# Fitting a minibinder to a phosphoribulokinase/uridine kinase domain

A methionine sat at the heart of this site, on a helix of the target, a phosphoribulokinase/uridine kinase domain-containing protein from Actinomycetes. The starting design, a 65-residue minibinder, gathered nonpolar side chains around it and paired a strand with a nearby target strand.

Target sequence: MTQRVQTVEDLAQLVEAQRSKRPFVVAIAGRGGAGKSTVAHQLAMRLIDSAVVPLDDFLVKASMLAPRVEDHFDLLRVEREVLISFTQGLPFNYRRLDWDTGLLVPIDGVIDSTLIVLEGICAFEPPLEAYVDLSVWVDTPANVATERGRERDEGTENVHHWDVWERQDTDFLARRQPERRASVVISGS

Starting binder: MDYAELERLFAAHGLDVARAHFESRRFPFRGADGRNYSLVIKTFRVKDPDGRPWVVVLPPIIPED

In silico complex, binder last:
Amino acid sequence: MTQRVQTVEDLAQLVEAQRSKRPFVVAIAGRGGAGKSTVAHQLAMRLIDSAVVPLDDFLVKASMLAPRVEDHFDLLRVEREVLISFTQGLPFNYRRLDWDTGLLVPIDGVIDSTLIVLEGICAFEPPLEAYVDLSVWVDTPANVATERGRERDEGTENVHHWDVWERQDTDFLARRQPERRASVVISGS
Amino acid sequence: MDYAELERLFAAHGLDVARAHFESRRFPFRGADGRNYSLVIKTFRVKDPDGRPWVVVLPPIIPED
């Protein structure tokens, strides 16, 4: 049964109540522009021994206009470079998309946390869903999320894609119903 | 420091906190009083528009039991 929380502090309390010493995965999803990154950072800042892994690091630049939003991300690489090691209690180092060059580069250092926050619209989609201990949907109206994203990308080439991305997110929600599948819902507004 | 303050501070230096990689690390230590403590260090790693890397370290804390 999906539970709604009002604040990130309430979300942190839920996480701590379910968290154990073993590796723990929180997945935070929402529309592009919904405030997922803000929620993920605020949550992780309230938790000890945590890290945020944004799925934007796994965007496939050649596929960013593919019809399905799931195909924008290399989810198998998330499993291979993050989740397999993390769930074994091992430190990990993954490659991320360098926005400036379009190439994959290693992150600086090694993540050696007992909790990670996966953040992205596909954060609890297959194959990732099998590793998720707590799923969170950031509930923000489509028009609000899109306007935020367009404003953030103002002056860049990406500003012209937000109408398409909004439609792709809407199609994803209709097909996958992440807001109904999430364990927790929090407002992104 | 709350997140809104961090956003403003990042923006004042041309940084986008939403693109930052956050980590909170715990370092256990034994105090001179014989008790166990944790030092908590929180960091954001981010690149500016010129591709220059930044590491922002929040004030370290020792949480109360």

The methionine, target M45, was flanked by binder Y3, L6, F22 and F44, while binder F22 and S24 supplied the backbone pairing. Each step applied substitutions to the baseline, the best design up to that point. All structures and outcomes here are computed predictions, untested in the lab.

## Step 1: E23Q/G31A

On the binder's first strand, E23 rested against target A51, while G31 made no lasting contact. The variant ranked lower than the start and could not be placed reliably on the target. Alanine may have restricted a backbone that needed glycine's flexibility, but neither substitution was tested alone.

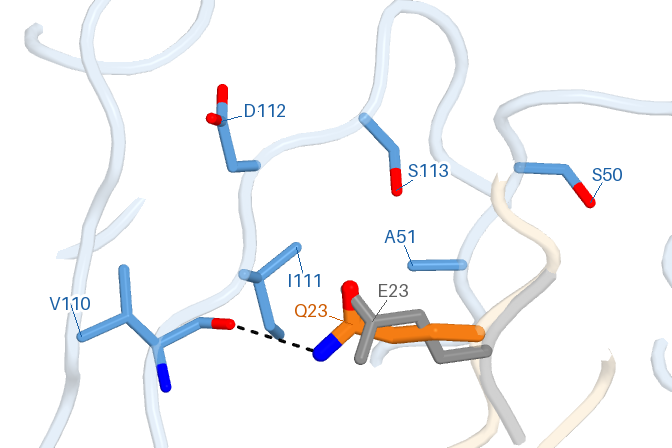
E23Q near target A51, I111 and D112, with the old side chain gray, the new one orange and target residues blue. In every panel, a dashed line is a polar contact in that particular model; the text goes by what most predictions agree on, which may be fewer bonds.

## Step 2: E23A/S24N/K42E

Binder E23 touched target A51, S24 hydrogen-bonded to the backbone of target L47, D49 and S50, and K42 reached from the second strand to the backbone of target M45. This combination ranked far lower, leaving no dependable binding geometry. One plausible cost was that glutamate cannot donate lysine's hydrogen bond to a backbone carbonyl.

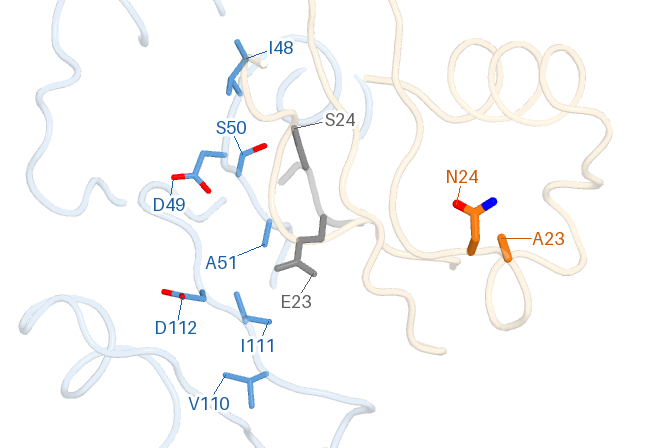
S24N and E23A, laid onto the earlier design's pose, beside target D49, S50 and A51.

## Step 3: E23Q/S38A/P53R

Of these binder residues, only E23 met the target consistently, at A51; S38 lay on the second strand and P53 on the third. The result ranked higher and became the baseline.

Q23 kept the A51 contact, reached target I111, and hydrogen-bonded to S113 and the backbone of V110 and D112. Binder R53 formed a salt bridge with target D108, while A38 stayed out of contact. Removing a negative charge and adding a positive one probably suited this acidic stretch. E23Q had also appeared in step 1, so its companions evidently mattered.

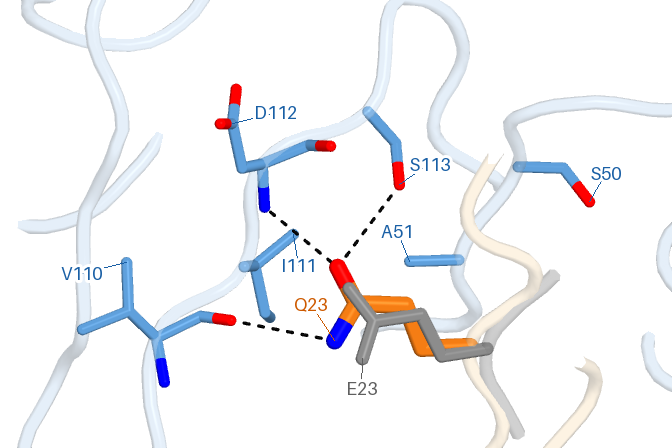
E23Q alongside target A51, V110, I111, D112 and S113.

## Step 4: A18T/Q23R

A18, in a binder loop, grazed target S37 and H41, and Q23 held its hydrogen bonds to target V110, D112 and S113. The pair ranked far lower, and its placement became uncertain. Despite the acidic neighborhood, arginine may have been too long for glutamine's niche, or branched threonine may have strained the loop.

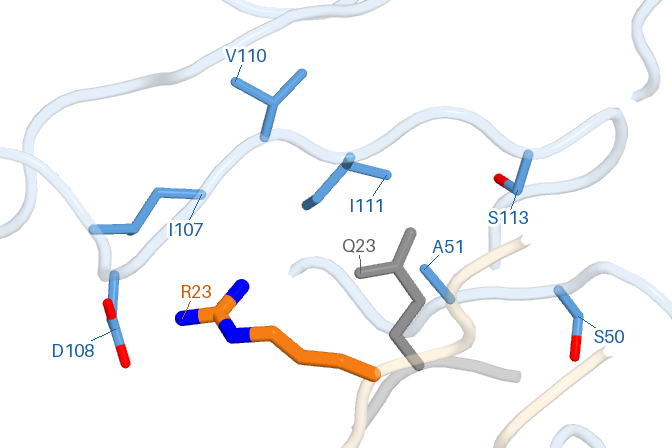
Q23R among target A51, D108, V110 and I111.

## Step 5: H21W/S24N

Binder H21 lay against target P54 and D57 and hydrogen-bonded to the latter, while S24 bonded to the backbone of target D49 and S50. The design ranked far below the baseline.

W21 left those partners for target I107, I111 and the V52 backbone, and N24 added bonds to the backbone of target A44, M45 and L47. Meanwhile, binder Q23 lost target I111 and D112, and binder K42 lost M45. The larger side chains seem to have gained contacts at the expense of established ones.

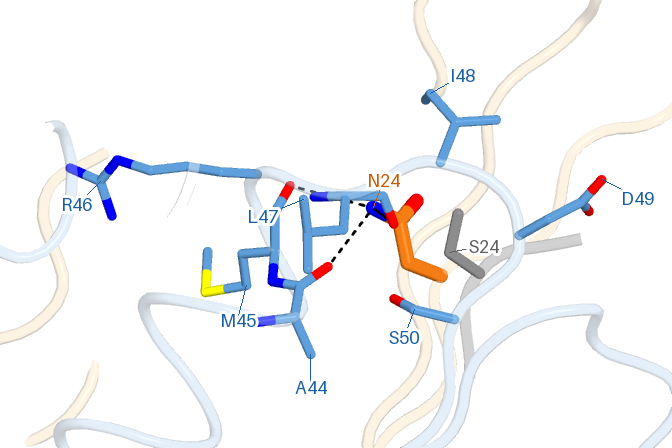
S24N beside target A44, M45, L47, D49 and S50.

## Step 6: D16A/R45T/L58V

Binder loop residues D16 and L58 brushed target R152 and M45, respectively, and binder R45 leaned on target D108. Replacing them gave a much lower-ranked design with no clear docking position. Losing arginine beside an aspartate could have hurt, as could trimming nonpolar bulk near the methionine.

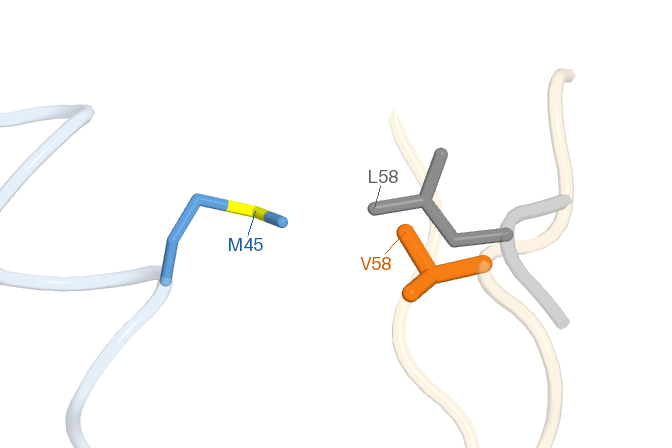
L58V next to target M45.

## Step 7: Y3L/Q23E/R26K

Y3, on the binder's helix, spanned target T38, H41, Q42 and M45 and hydrogen-bonded to H41. Binder Q23 engaged the target loop around D112, and R26 lay across target I48 and D49. The variant ranked far lower, and the complex was too uncertain to read. Leucine lacks tyrosine's ring and hydroxyl, and glutamate returned negative charge to an acidic region; either might have contributed.

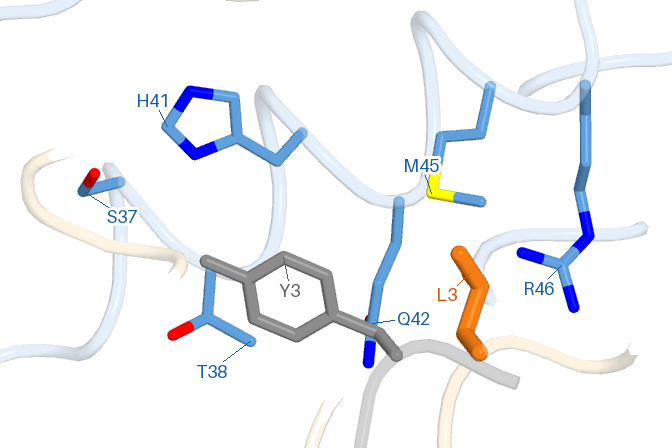
Y3L facing target T38, H41, Q42 and M45.

## Step 8: V17Y/A18D

Both binder loop residues made only glancing contact, V17 with target H41 and A18 with S37 and H41. Together the substitutions ranked far lower, with no trustworthy placement. Such light contacts do not explain the drop, though added bulk or charge may have altered the loop.

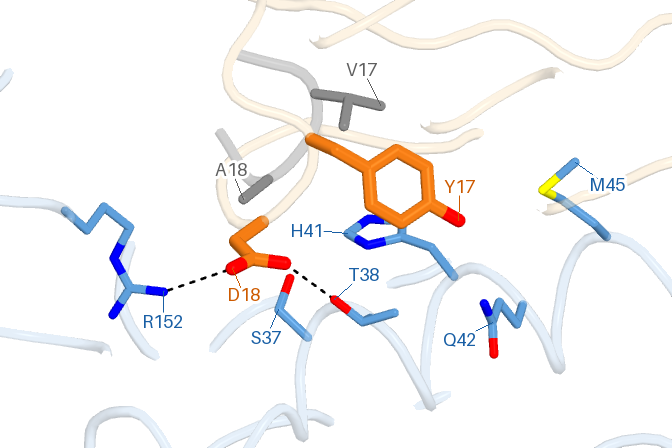
A18D and V17Y near target S37, T38 and H41.

## Step 9: A20S/S24M/R26F

The backbone of binder A20 hydrogen-bonded to target H41, while S24 and R26 engaged the target from I48 to S50. A far lower ranking followed, and the binder's position was unresolved. Methionine cannot reproduce the bonding of serine's hydroxyl, and phenylalanine removed a positive charge beside target D49, both plausible penalties.

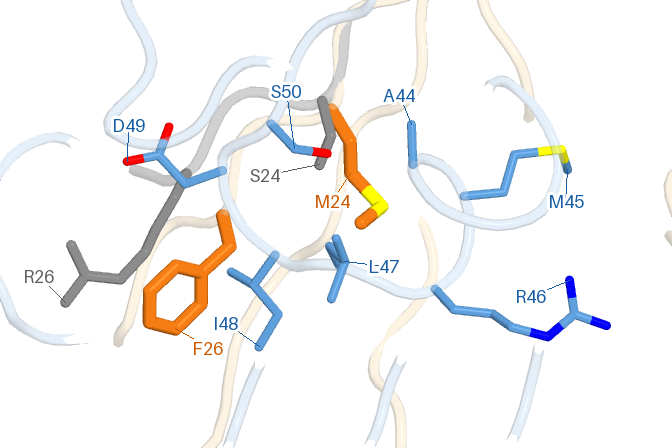
S24M and R26F along target L47, I48, D49 and S50.

## Step 10: S24G/R53E

Binder S24 bonded to the backbone of target D49 and S50, and R53 paired with target D108. This version ranked much lower and yielded no reliable complex. Glutamate probably turned attraction to D108 into repulsion, while glycine removed the hydroxyl and may have loosened the strand.

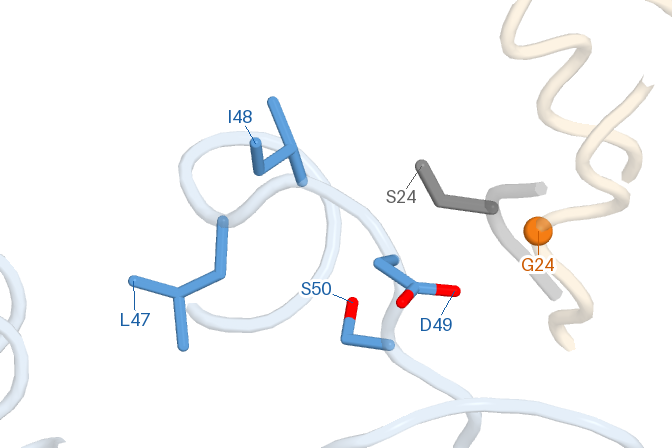
S24G opposite target L47, I48, D49 and S50.

## Step 11: F22V/R25Y

Binder F22 nestled among target H41, A44, M45 and V52 and paired its backbone with V52, while R25 made a salt bridge to target D112. The changes left the design ranked far lower, without a well-defined binding mode. Valine likely underfilled the space left by the ring, and tyrosine could not supply arginine's charge.

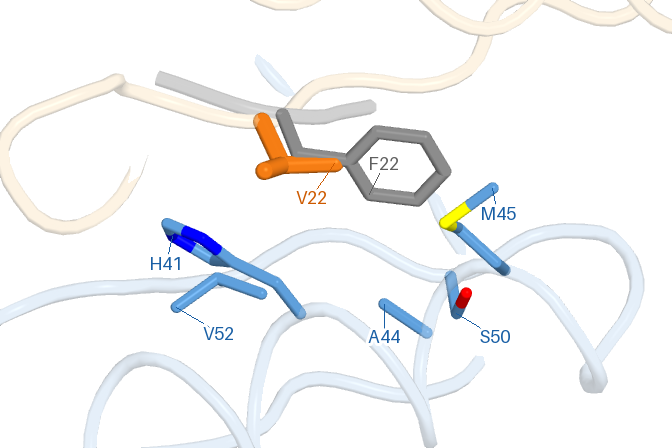
F22V amid target H41, A44, M45 and V52.

## Step 12: V17L/F27Y

Binder V17 skimmed target H41, and F27, on the first strand, had no persistent partner on the target. The variant ranked higher, and both substitutions were carried into the new baseline.

L17 still only skimmed H41, and Y27 remained off the interface. Elsewhere, binder S24 gained hydrogen bonds to the side chain and backbone of target S50. The substituted residues' own contacts do not explain the gain; they may have subtly repositioned the strand.

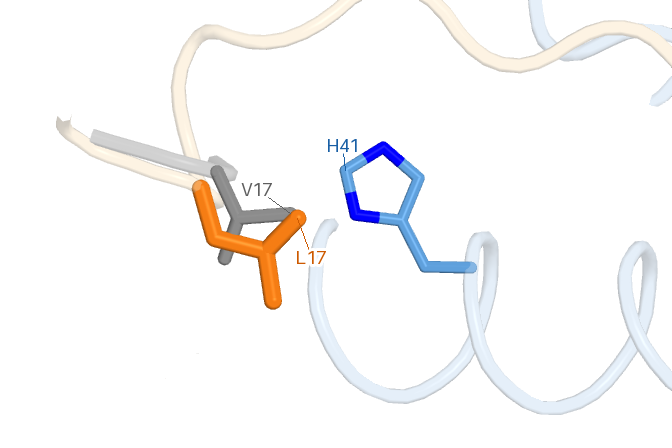
V17L beside target H41.

## Step 13: L17I/R26Q/F44H

Binder L17 lightly touched target H41, R26 covered target I48 and D49, and binder F44 pressed against H41 and M45. Against the new baseline, this set ranked far lower.

I17 kept its light contact, but Q26 retained only I48, and H44 merely grazed the target helix. Binder Y3 and S24 lost their hydrogen bonds to the side chains of target H41 and S50, although Q23 regained bonds to V110 and S113 that had lapsed in the baseline. Those gains apparently could not offset the losses, including thinner cover over M45.

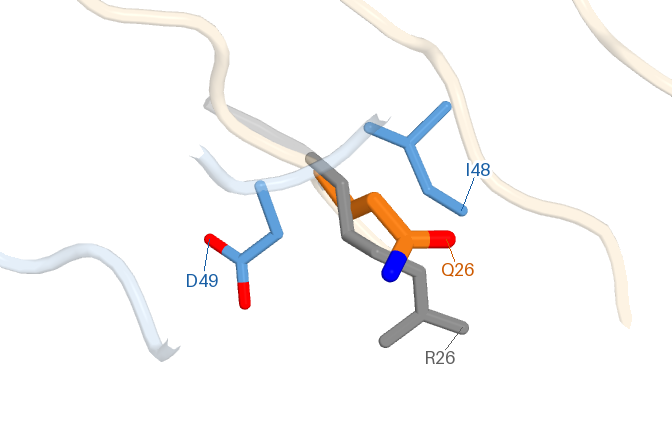
R26Q against target I48 and D49.

## Step 14: A18L/R19Q/R25M

Binder A18 sat at the fringe of target S37 and H41, R19 had no regular contact, and R25 was salt-bridged to target D112. The resulting design ranked far lower.

L18 settled onto S37, but Q19 stayed out of contact and M25 let go of the target. Binder S24 traded side-chain hydrogen bonds to target S50 for packing, and R26 lost target I48. The missing salt bridge is a reasonable suspect, consistent with step 11, though it was never removed alone.

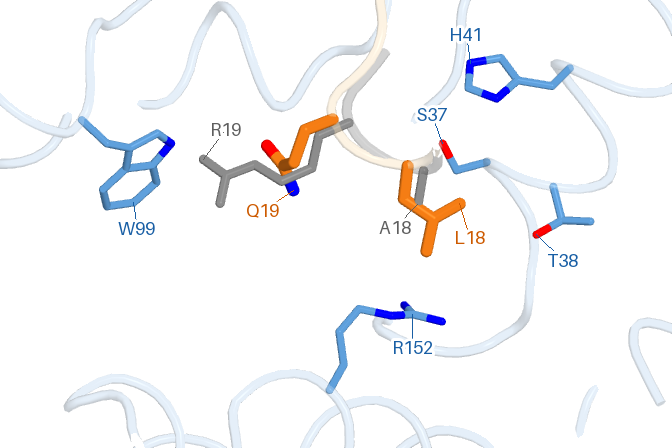
A18L and R19Q near target S37, H41, W99 and R152.

## Step 15: Y3S/L17Y/F22I

Binder Y3 stretched along the target helix from T38 to M45, L17 just reached H41, and F22 fitted against target A44, M45 and V52. The variant ranked far below the baseline and could not be positioned with confidence. Removing both rings beside M45 probably dismantled much of the nonpolar interface.

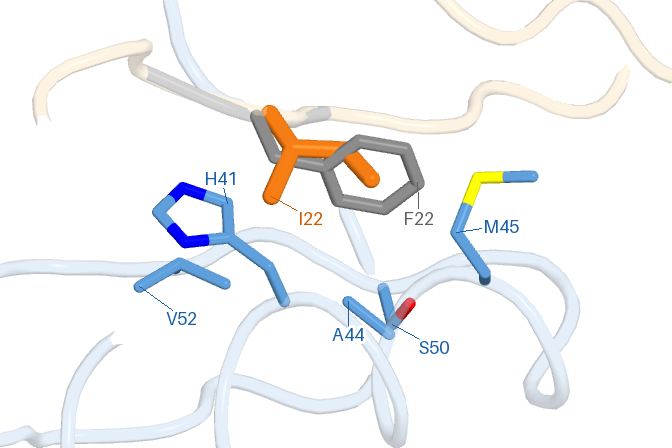
F22I surrounded by target H41, A44, M45 and V52.

## The final design: V17L/E23Q/F27Y/S38A/P53R

The best design came from step 12 and included the substitutions of step 3. It ranked far higher than the start, with a confidently predicted interface.

Final binder: MDYAELERLFAAHGLDLARAHFQSRRYPFRGADGRNYALVIKTFRVKDPDGRRWVVVLPPIIPED

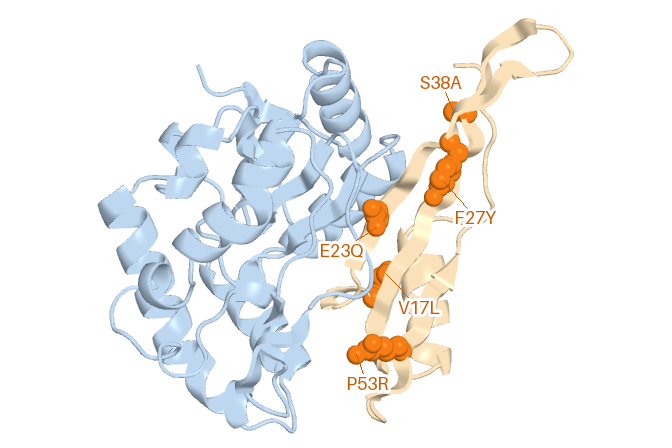
The whole final complex, with the target pale blue, the binder pale orange and side chains that differ from the start as orange spheres.

## What this target wants

Because substitutions always came in groups, preferences at single positions remain inferences. The predictions favored nonpolar cover around target M45, with aromatic rings at binder positions 3, 22 and 44, supported by L6. Along the paired strand, they favored H21 beside target D57, neutral, hydrogen-bonding Q23, and small, hydroxyl-bearing S24. Arginines at binder positions 25, 26 and 53 suited target D112, D49 and D108, respectively, and binder K42 donated a hydrogen bond to the M45 backbone. Binder L17 and Y27 were favored as a pair despite little direct contact.

Designs ranked lower when their substitutions shrank those rings, replaced S24, enlarged A18 or H21, or removed positive charge near the target's aspartates. For strong predicted binding, those were the changes to avoid.